Target, CTP synthetase from Halobacteriales: MTMAVVAGPDEDGLGDALEVGGATVNRAGGTAARPQLEEAGIVDADLFVLTDARLATSIPVAKDLNPDVRVVVYARDTVPEFARGQAGHIVDPRLLDAETVAEELL

Starting minibinder: SYFERLLARAGEYVVELQGAIAQVGNRYYVELSEELAEELKEYGETIEEDAEDLARAHRKAGFEAEAFQDPDNPNVWYLVIVLPEANQ

Predicted complex (target, then binder):
């Protein structure tokens, strides 16, 4: 069973679509700092989904805690250049809907 | 404040992540917010510890990165992230 940690609001629905597709979705609180990622289960996660580009400094923390986690950015705002190389997928919700993205990730 | 001086040197560019960010050339300065500090207290951690963790994680990711305390306010910390220079 796929487990995903979602950081940021889920207004574009990727977390919900992953749940519909059969994944367990845990949500990191607030600023998605290291203890919030740990509490959400990042160490055992298959996916780390970032829905707010303003949280991009969390990506290297997630990878440090789980080097194998697949990082997906599903956000309308541009990801800062320092974080782009750390994400496996960067998807604009206006270009590809949550159901389609969830099917590709599962 | 120190961050206001960073913004003055950054010119036209400010991006807001986890707090305020200024970009000066190939360097990003991330101001770690008081809200983050309050959240960390619930886990028994300090803003200094988190700033150092962030810098270490970014160095592991291949960046030059450092955390430092605001010279004007000892309770405020920054993460600086340096992009590799492009060969000109």
């Amino acid at each position: 069973m796929t487990m995903a940690v979602v950081a940021g609001p889920d207004e574009d629905g990727l977390g919900d679509a992953l749940e519909v597709g059969g994944a367990t979705v845990n949500r990191a609180g607030g600023t998605a700092a290291r203890p919030q990622l740990e509490e959400a289960g990042i160490v055992d996660a298959d996916l780390f989904v970032l829905t707010d580009a303003r949280l991009a400094t969390s990506i290297p923390v997630a990878k440090d805690l789980n080097p194998d986690v697949r990082v997906v950015v599903y956000a309308r705002d541009t990801v800062p250049e320092f974080a782009r190389g750390q994400a496996g997928h960067i998807v604009d919700p206006r270009l590809l809907d949550a159901e389609t993205v969830a099917e590709e990730l599962l | 404040s120190y961050f206001e001086r960073l913004l003055a040197r950054a010119g036209e560019y400010v991006v807001e992540l986890q707090g305020a960010i200024a970009q000066v050339g190939n360097r990003y300065y991330v101001e770690l917010s008081e809200e983050l500090a309050e959240e960390l207290k619930e886990y028994g951690e300090t803003i200094e510890e988190d700033a150092e963790d962030l810098a270490r994680a970014h160095r592991k990711a291949g960046f030059e990165a450092e955390a430092f305390q605001d010279p004007d306010n000892p309770n405020v910390w920054y993460l600086v992230i340096v992009l590799p220079e492009a060969n000109q």

All structures and outcomes here are computed, and none has been confirmed by experiment.

## Design 1: Y28R

The starting binder is the first reference. Y28R replaces Tyr28, a strand residue resting against the target's Phe82. In this variant, the predicted interaction is greatly weakened, and the binder cannot be placed reliably. A flexible, charged arginine is probably a poor substitute for a ring beside that phenylalanine.

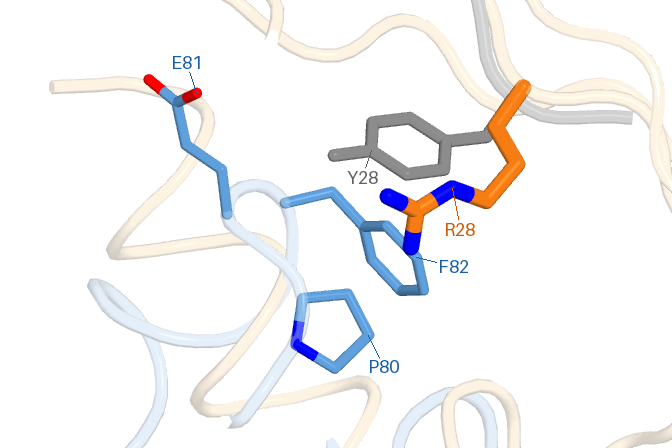
Y28R on the earlier pose near target Pro80, Glu81 and Phe82, with the old side chain gray, the new one orange and the target blue. Dashes in these pictures mark polar contacts in a single prediction; the text counts only contacts that most of the models share.

## Design 2: Q18E, E39R, L40K

Binder Gln18 grazes target Arg54. On the second helix, Glu39 meets target Gly30 and hydrogen-bonds to Thr31 and Gln36, while Leu40 touches target Pro35. With Q18E, E39R and L40K in place, predicted binding is weaker than for the reference.

Glu18 reaches target Arg54 but sits near the like-charged Asp77. Arg39 keeps only the Gly30 contact, and Lys40 trades Pro35 for a hydrogen bond to target Gln36. Repulsion and lost contacts could both contribute.

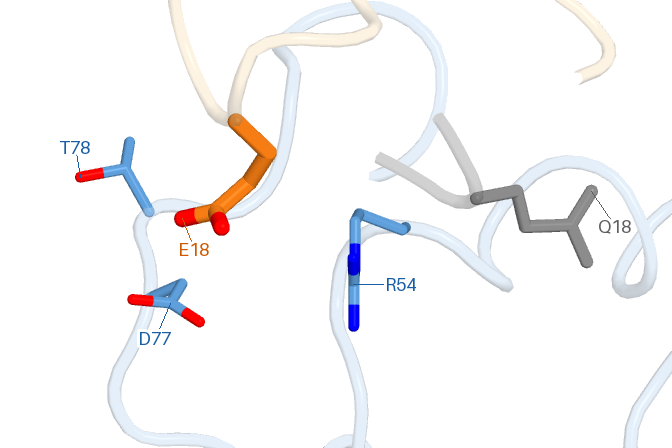
Q18E near target Arg54, Asp77 and Thr78, with the old binder laid onto the new pose.

## Design 3: I81Q

I81Q changes a residue on the binder's fifth strand that lies against target Phe82. The model suggests that it severely hinders recognition of the target. No dependable pose emerges, plausibly because a polar amide removes part of the hydrophobic seat for that ring.

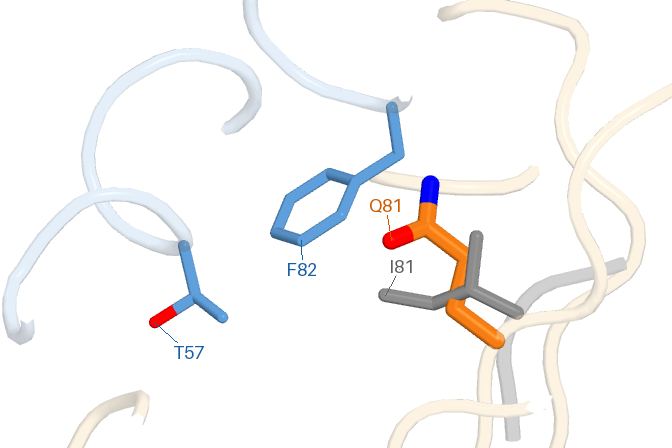
I81Q beside target Thr57 and Phe82.

## Design 4: Y43A

Tyr43, on the binder's second helix, covers target Pro35 and Gln36 and both touches and hydrogen-bonds to target Glu39. Y43A seems to hurt predicted binding badly, leaving the pose uncertain. Alanine offers neither the broad ring nor the hydroxyl, and either loss could matter.

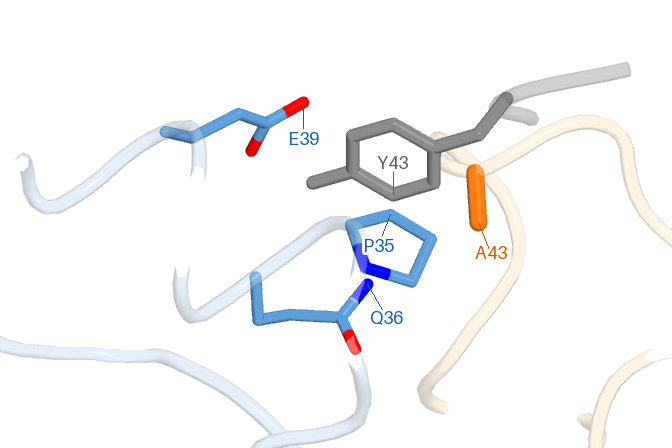
Y43A beside target Pro35, Gln36 and Glu39.

## Design 5: V30L

V30L lengthens a binder strand residue that sits against target Thr57. Taken on its own, it appears to disfavor binding in the model. Leu30 only brushes Thr57, although binder Leu17 now reaches that residue. The compact, beta-branched valine probably fits this spot better.

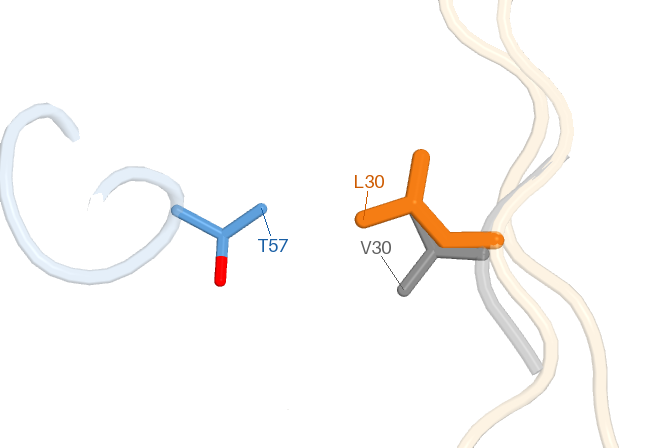
V30L beside target Thr57.

## Design 6: Q18R, K60G, A61P

Binder Gln18 lightly contacts target Arg54. On the third helix, Lys60 forms a salt bridge with target Asp64, and Ala61 skims target Pro60 and Gln86. Computationally, the binder carrying Q18R, K60G and A61P binds far less favorably than the reference.

No trustworthy pose remains. Arginine may repel Arg54, glycine cannot form the salt bridge, and both glycine and proline tend to destabilize helices, but these effects cannot be separated.

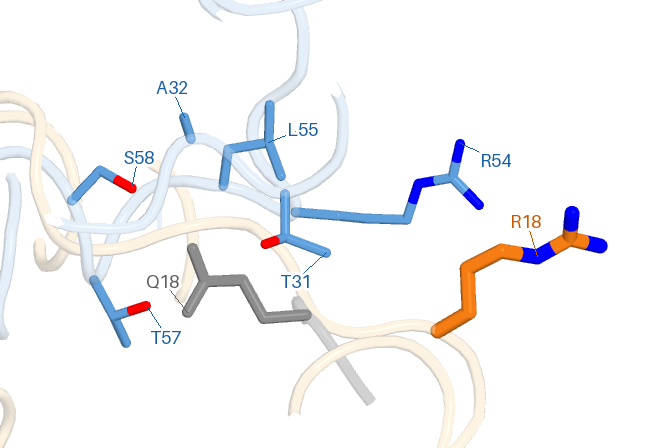
Q18R on the earlier pose, with nearby target residues including Thr31, Arg54 and Thr57.

## Design 7: A20G

A20G removes the methyl group from a binder loop residue with no lasting target contact. In this variant, the predicted interaction is strengthened, and it becomes the reference. Gly20 makes no steady contact either, so its contacts do not explain the gain. Glycine may let the loop turn more easily.

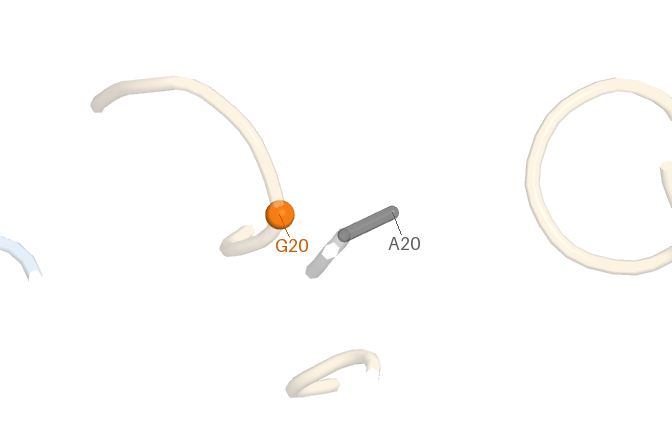
A20G, with no target residue close enough to draw.

## Design 8: Y28H

In the reference, binder Tyr28 touches target Pro80, Glu81 and Phe82 and hydrogen-bonds to the Glu81 backbone. With Y28H in place, predicted binding is about the same, and the reference stands. His28 retains only the Phe82 contact. Given the arginine result, a ring against Phe82 seems more important than the hydrogen bond.

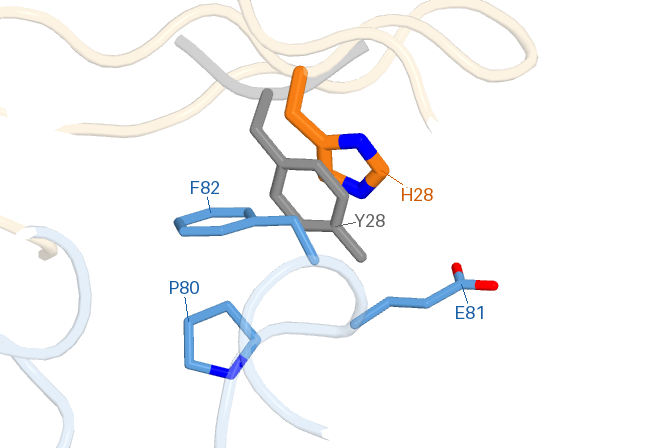
Y28H beside target Pro80, Glu81 and Phe82.

## Design 9: D50P

Asp50, on the binder's third helix, just reaches target Ala33 and Arg34. The model suggests that D50P hinders recognition. Pro50 has no steady target contact, and binder Leu40 and Tyr43 lose their contacts with target Pro35 and Gln36, respectively. Proline may distort the helix and shift its neighbor.

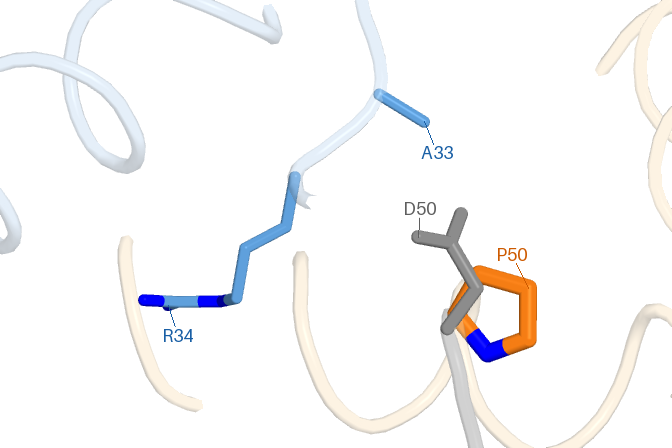
D50P near target Ala33 and Arg34.

## Design 10: Q18L, D50H, H58W

Binder Gln18 lies against target Arg54, Asp50 grazes target Ala33 and Arg34, and His58, on the third helix, meets target Thr57, Pro60 and Phe82. Together, Q18L, D50H and H58W seem to help predicted binding, and this design becomes the reference.

Leu18 spreads across target Ala53, Arg54, Asp77 and Pro80, while His50 settles against Ala33. Trp58 keeps the histidine's partners, adds target Ala83 and Gln86, and hydrogen-bonds to the Thr57 backbone. Broader nonpolar coverage probably outweighs a few contacts lost elsewhere, though no single edit can be credited.

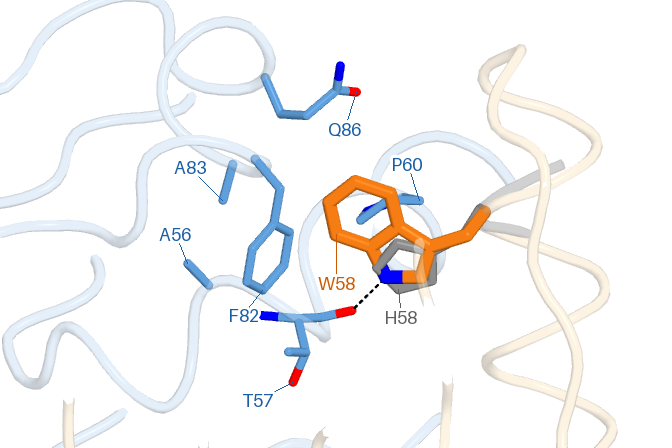
H58W among target Ala56, Thr57, Pro60, Phe82, Ala83 and Gln86.

## Design 11: Y28L, E39W, A61M

Binder Tyr28 hydrogen-bonds to target Glu81 and touches Phe82. Binder Glu39 now only skims target Gly30, Thr31 and Gln36, and Ala61 rests on target Pro60. Taken together, Y28L, E39W and A61M appear to disfavor binding strongly in the model, which finds no convincing pose. Losing the ring at binder position 28 or crowding either other site could be responsible.

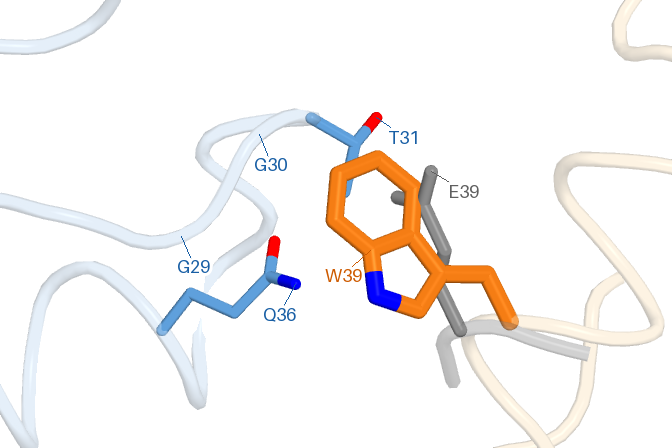
E39W on the earlier pose near target Gly29, Gly30, Thr31 and Gln36.

## Design 12: A8S

A8S alters a residue on the binder's first helix that has no persistent target contact. Computationally, this binder binds comparably to the reference, which is retained. Ser8 also stays clear of the target, so its hydroxyl likely has little to affect.

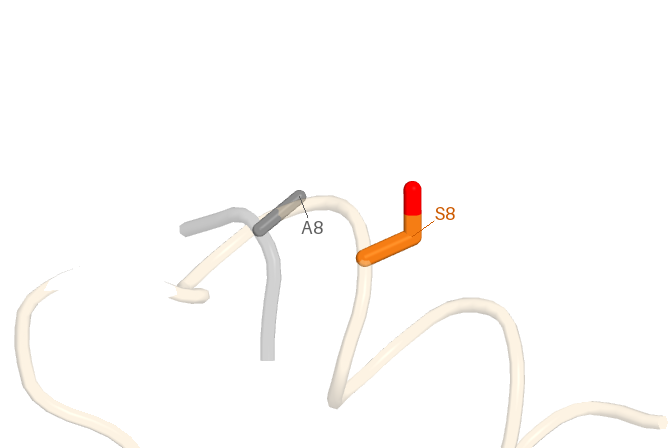
A8S, with the old binder laid onto the new pose and no target residue close enough to draw.

## Design 13: F63V

Binder Phe63, in a loop, makes glancing contact with target Phe82 and Gln86. In the F63V variant, the predicted interaction is strengthened, making this the new reference. Val63 only brushes Gln86, while binder Glu39 gains contact with target Gly30. These small shifts explain little, though a smaller side chain may leave more room for binder Trp58.

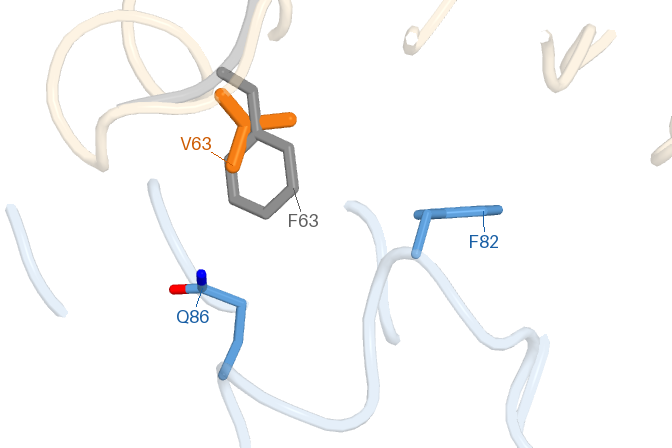
F63V near target Phe82 and Gln86.

## Design 14: L54F

Leu54, on the binder's third helix, lightly touches target Thr57 and Val61. With L54F in place, predicted binding is much weaker than for the reference, and no reliable pose is found. Light contact need not mean spare room: the rigid ring may crowd the interface or the binder's own core.

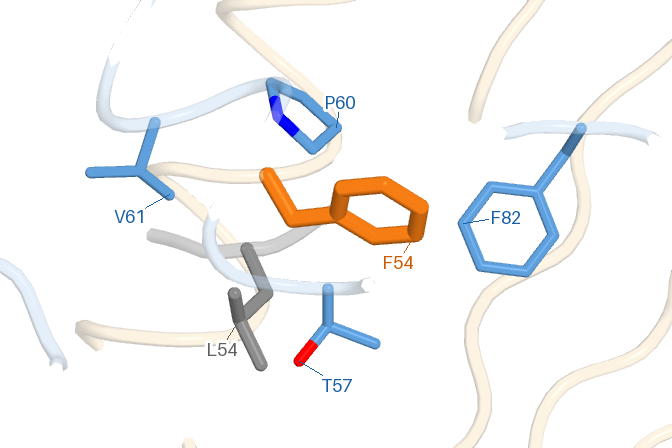
L54F among target Thr57, Pro60, Val61 and Phe82.

## Design 15: G19A, D53E, L79V

Binder Gly19, in a loop, grazes target Arg54. Helical Asp53 forms a salt bridge with target Arg34, and strand residue Leu79 meets target Thr57. The model suggests that G19A, D53E and L79V together greatly hinder recognition.

Ala19 still grazes Arg54 and Glu53 keeps the salt bridge, but Val79 no longer reaches Thr57, and binder Ala61 loses target Pro60. Shortening Leu79 is one suspect, although restricting the loop or lengthening the acid could also contribute.

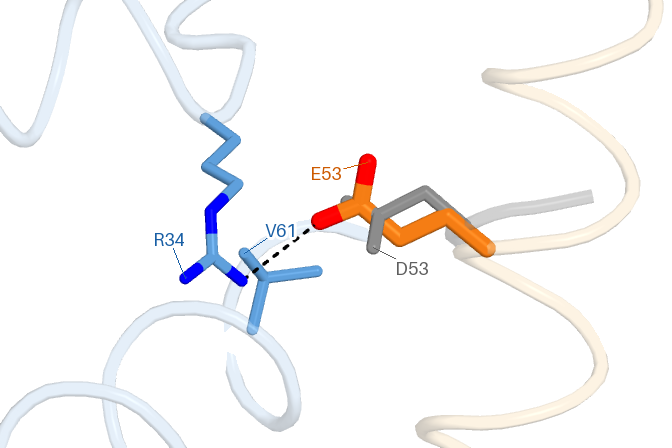
D53E near target Arg34 and Val61.

## Design 16: L18M

Leu18, on the binder's first strand, contacts target Ala53, Arg54, Asp77 and Pro80. L18M seems not to matter for predicted binding, so leucine stays. Met18 keeps Arg54 and Pro80, while binder Ile21 shifts from target Arg54 to Phe82. Either nonpolar side chain apparently covers enough of this patch.

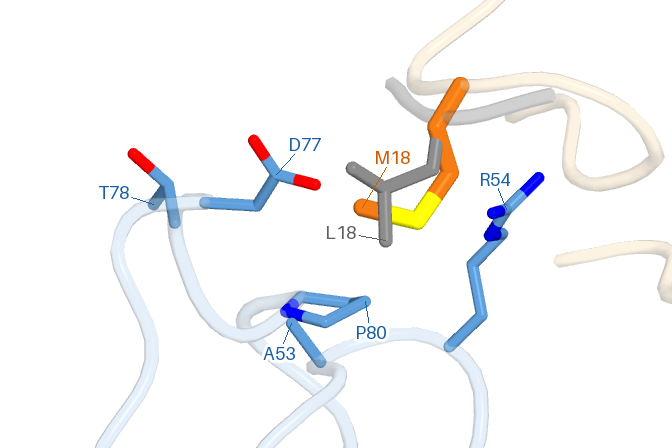
L18M among target Ala53, Arg54, Asp77, Thr78 and Pro80.

## Design 17: L54G

L54G removes the binder side chain that skims target Thr57 and Val61. Taken on its own, it appears to disfavor binding in the model. Gly54 has no steady contact, and other contacts rearrange, with binder Leu18 losing target Ala53. Glycine may leave a cavity and loosen the helix. Since phenylalanine also fares poorly, this position seems to need an intermediate size.

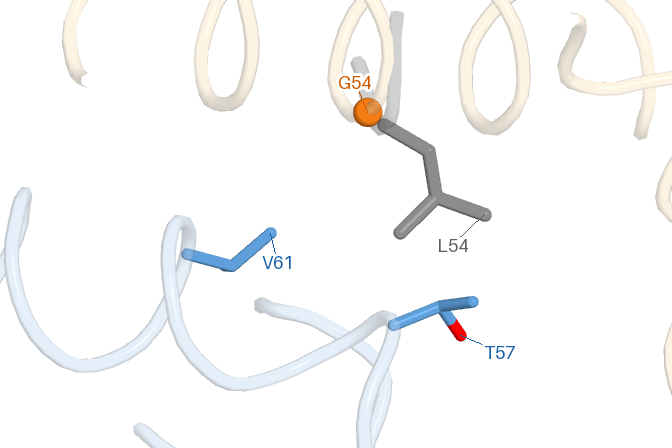
L54G near target Thr57 and Val61.

## Design 18: L17Y, G19L, L83D

Binder Leu17 and Gly19 lightly touch target Pro80 and Arg54, respectively, while loop residue Leu83 lies against target Glu81 and Phe82. Computationally, the binder carrying L17Y, G19L and L83D binds unfavorably compared with the reference.

Tyr17 and Asp83 make no steady target contact, and Leu19 still only grazes Arg54. Aspartate plausibly suits neither the acidic Glu81 nor the nonpolar Phe82, but its effect is not isolated.

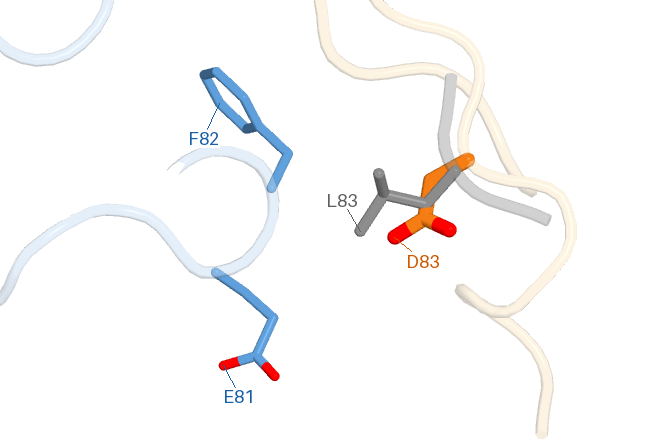
L83D near target Glu81 and Phe82.

## The resulting binder

Design 13 is the best overall, carrying Q18L, A20G, D50H, H58W and F63V. It has a confidently modelled interface and is predicted to bind far better than the starting binder.

Final sequence: SYFERLLARAGEYVVELLGGIAQVGNRYYVELSEELAEELKEYGETIEEHAEDLARAWRKAGVEAEAFQDPDNPNVWYLVIVLPEANQ

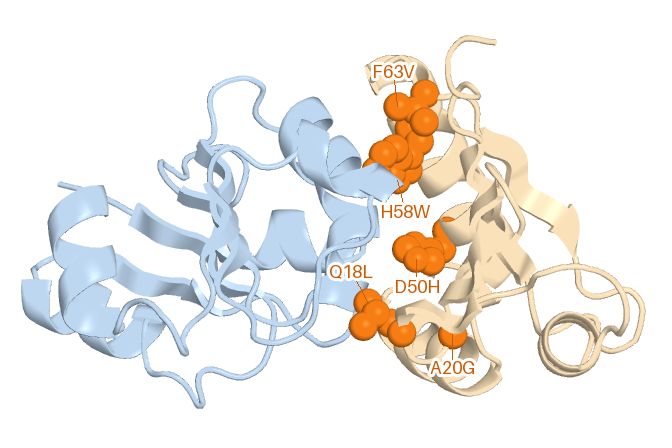
The final complex, with the target pale blue, the binder pale orange and side chains that differ from the start as orange spheres.

## What the target wants

The predictions favor a largely hydrophobic seat for target Phe82, built from binder Ile81, Leu83, Trp58 and a ring at position 28, either tyrosine or histidine. Beside target Thr57 they favor close size matching, with binder Val30, Leu54 and probably Leu79. Leucine or methionine at binder position 18 suits target Arg54 and Pro80.

Binder Tyr43 appears essential over target Pro35, Gln36 and Glu39. The best design also keeps binder Glu39 hydrogen-bonded to target Thr31 and Gln36, and salt bridges from binder Asp53 to target Arg34 and from binder Lys60 to target Asp64, although none of these is tested alone. In the binder's loops, the model prefers Gly20 and Val63 despite their minimal target contact.

The predictions argue against arginine at binder position 28, glutamine at 81, alanine at 43, leucine at 30, a much larger or smaller residue at 54, and proline in the third helix. More tentatively, they discourage acidic side chains next to target Asp77 or Glu81.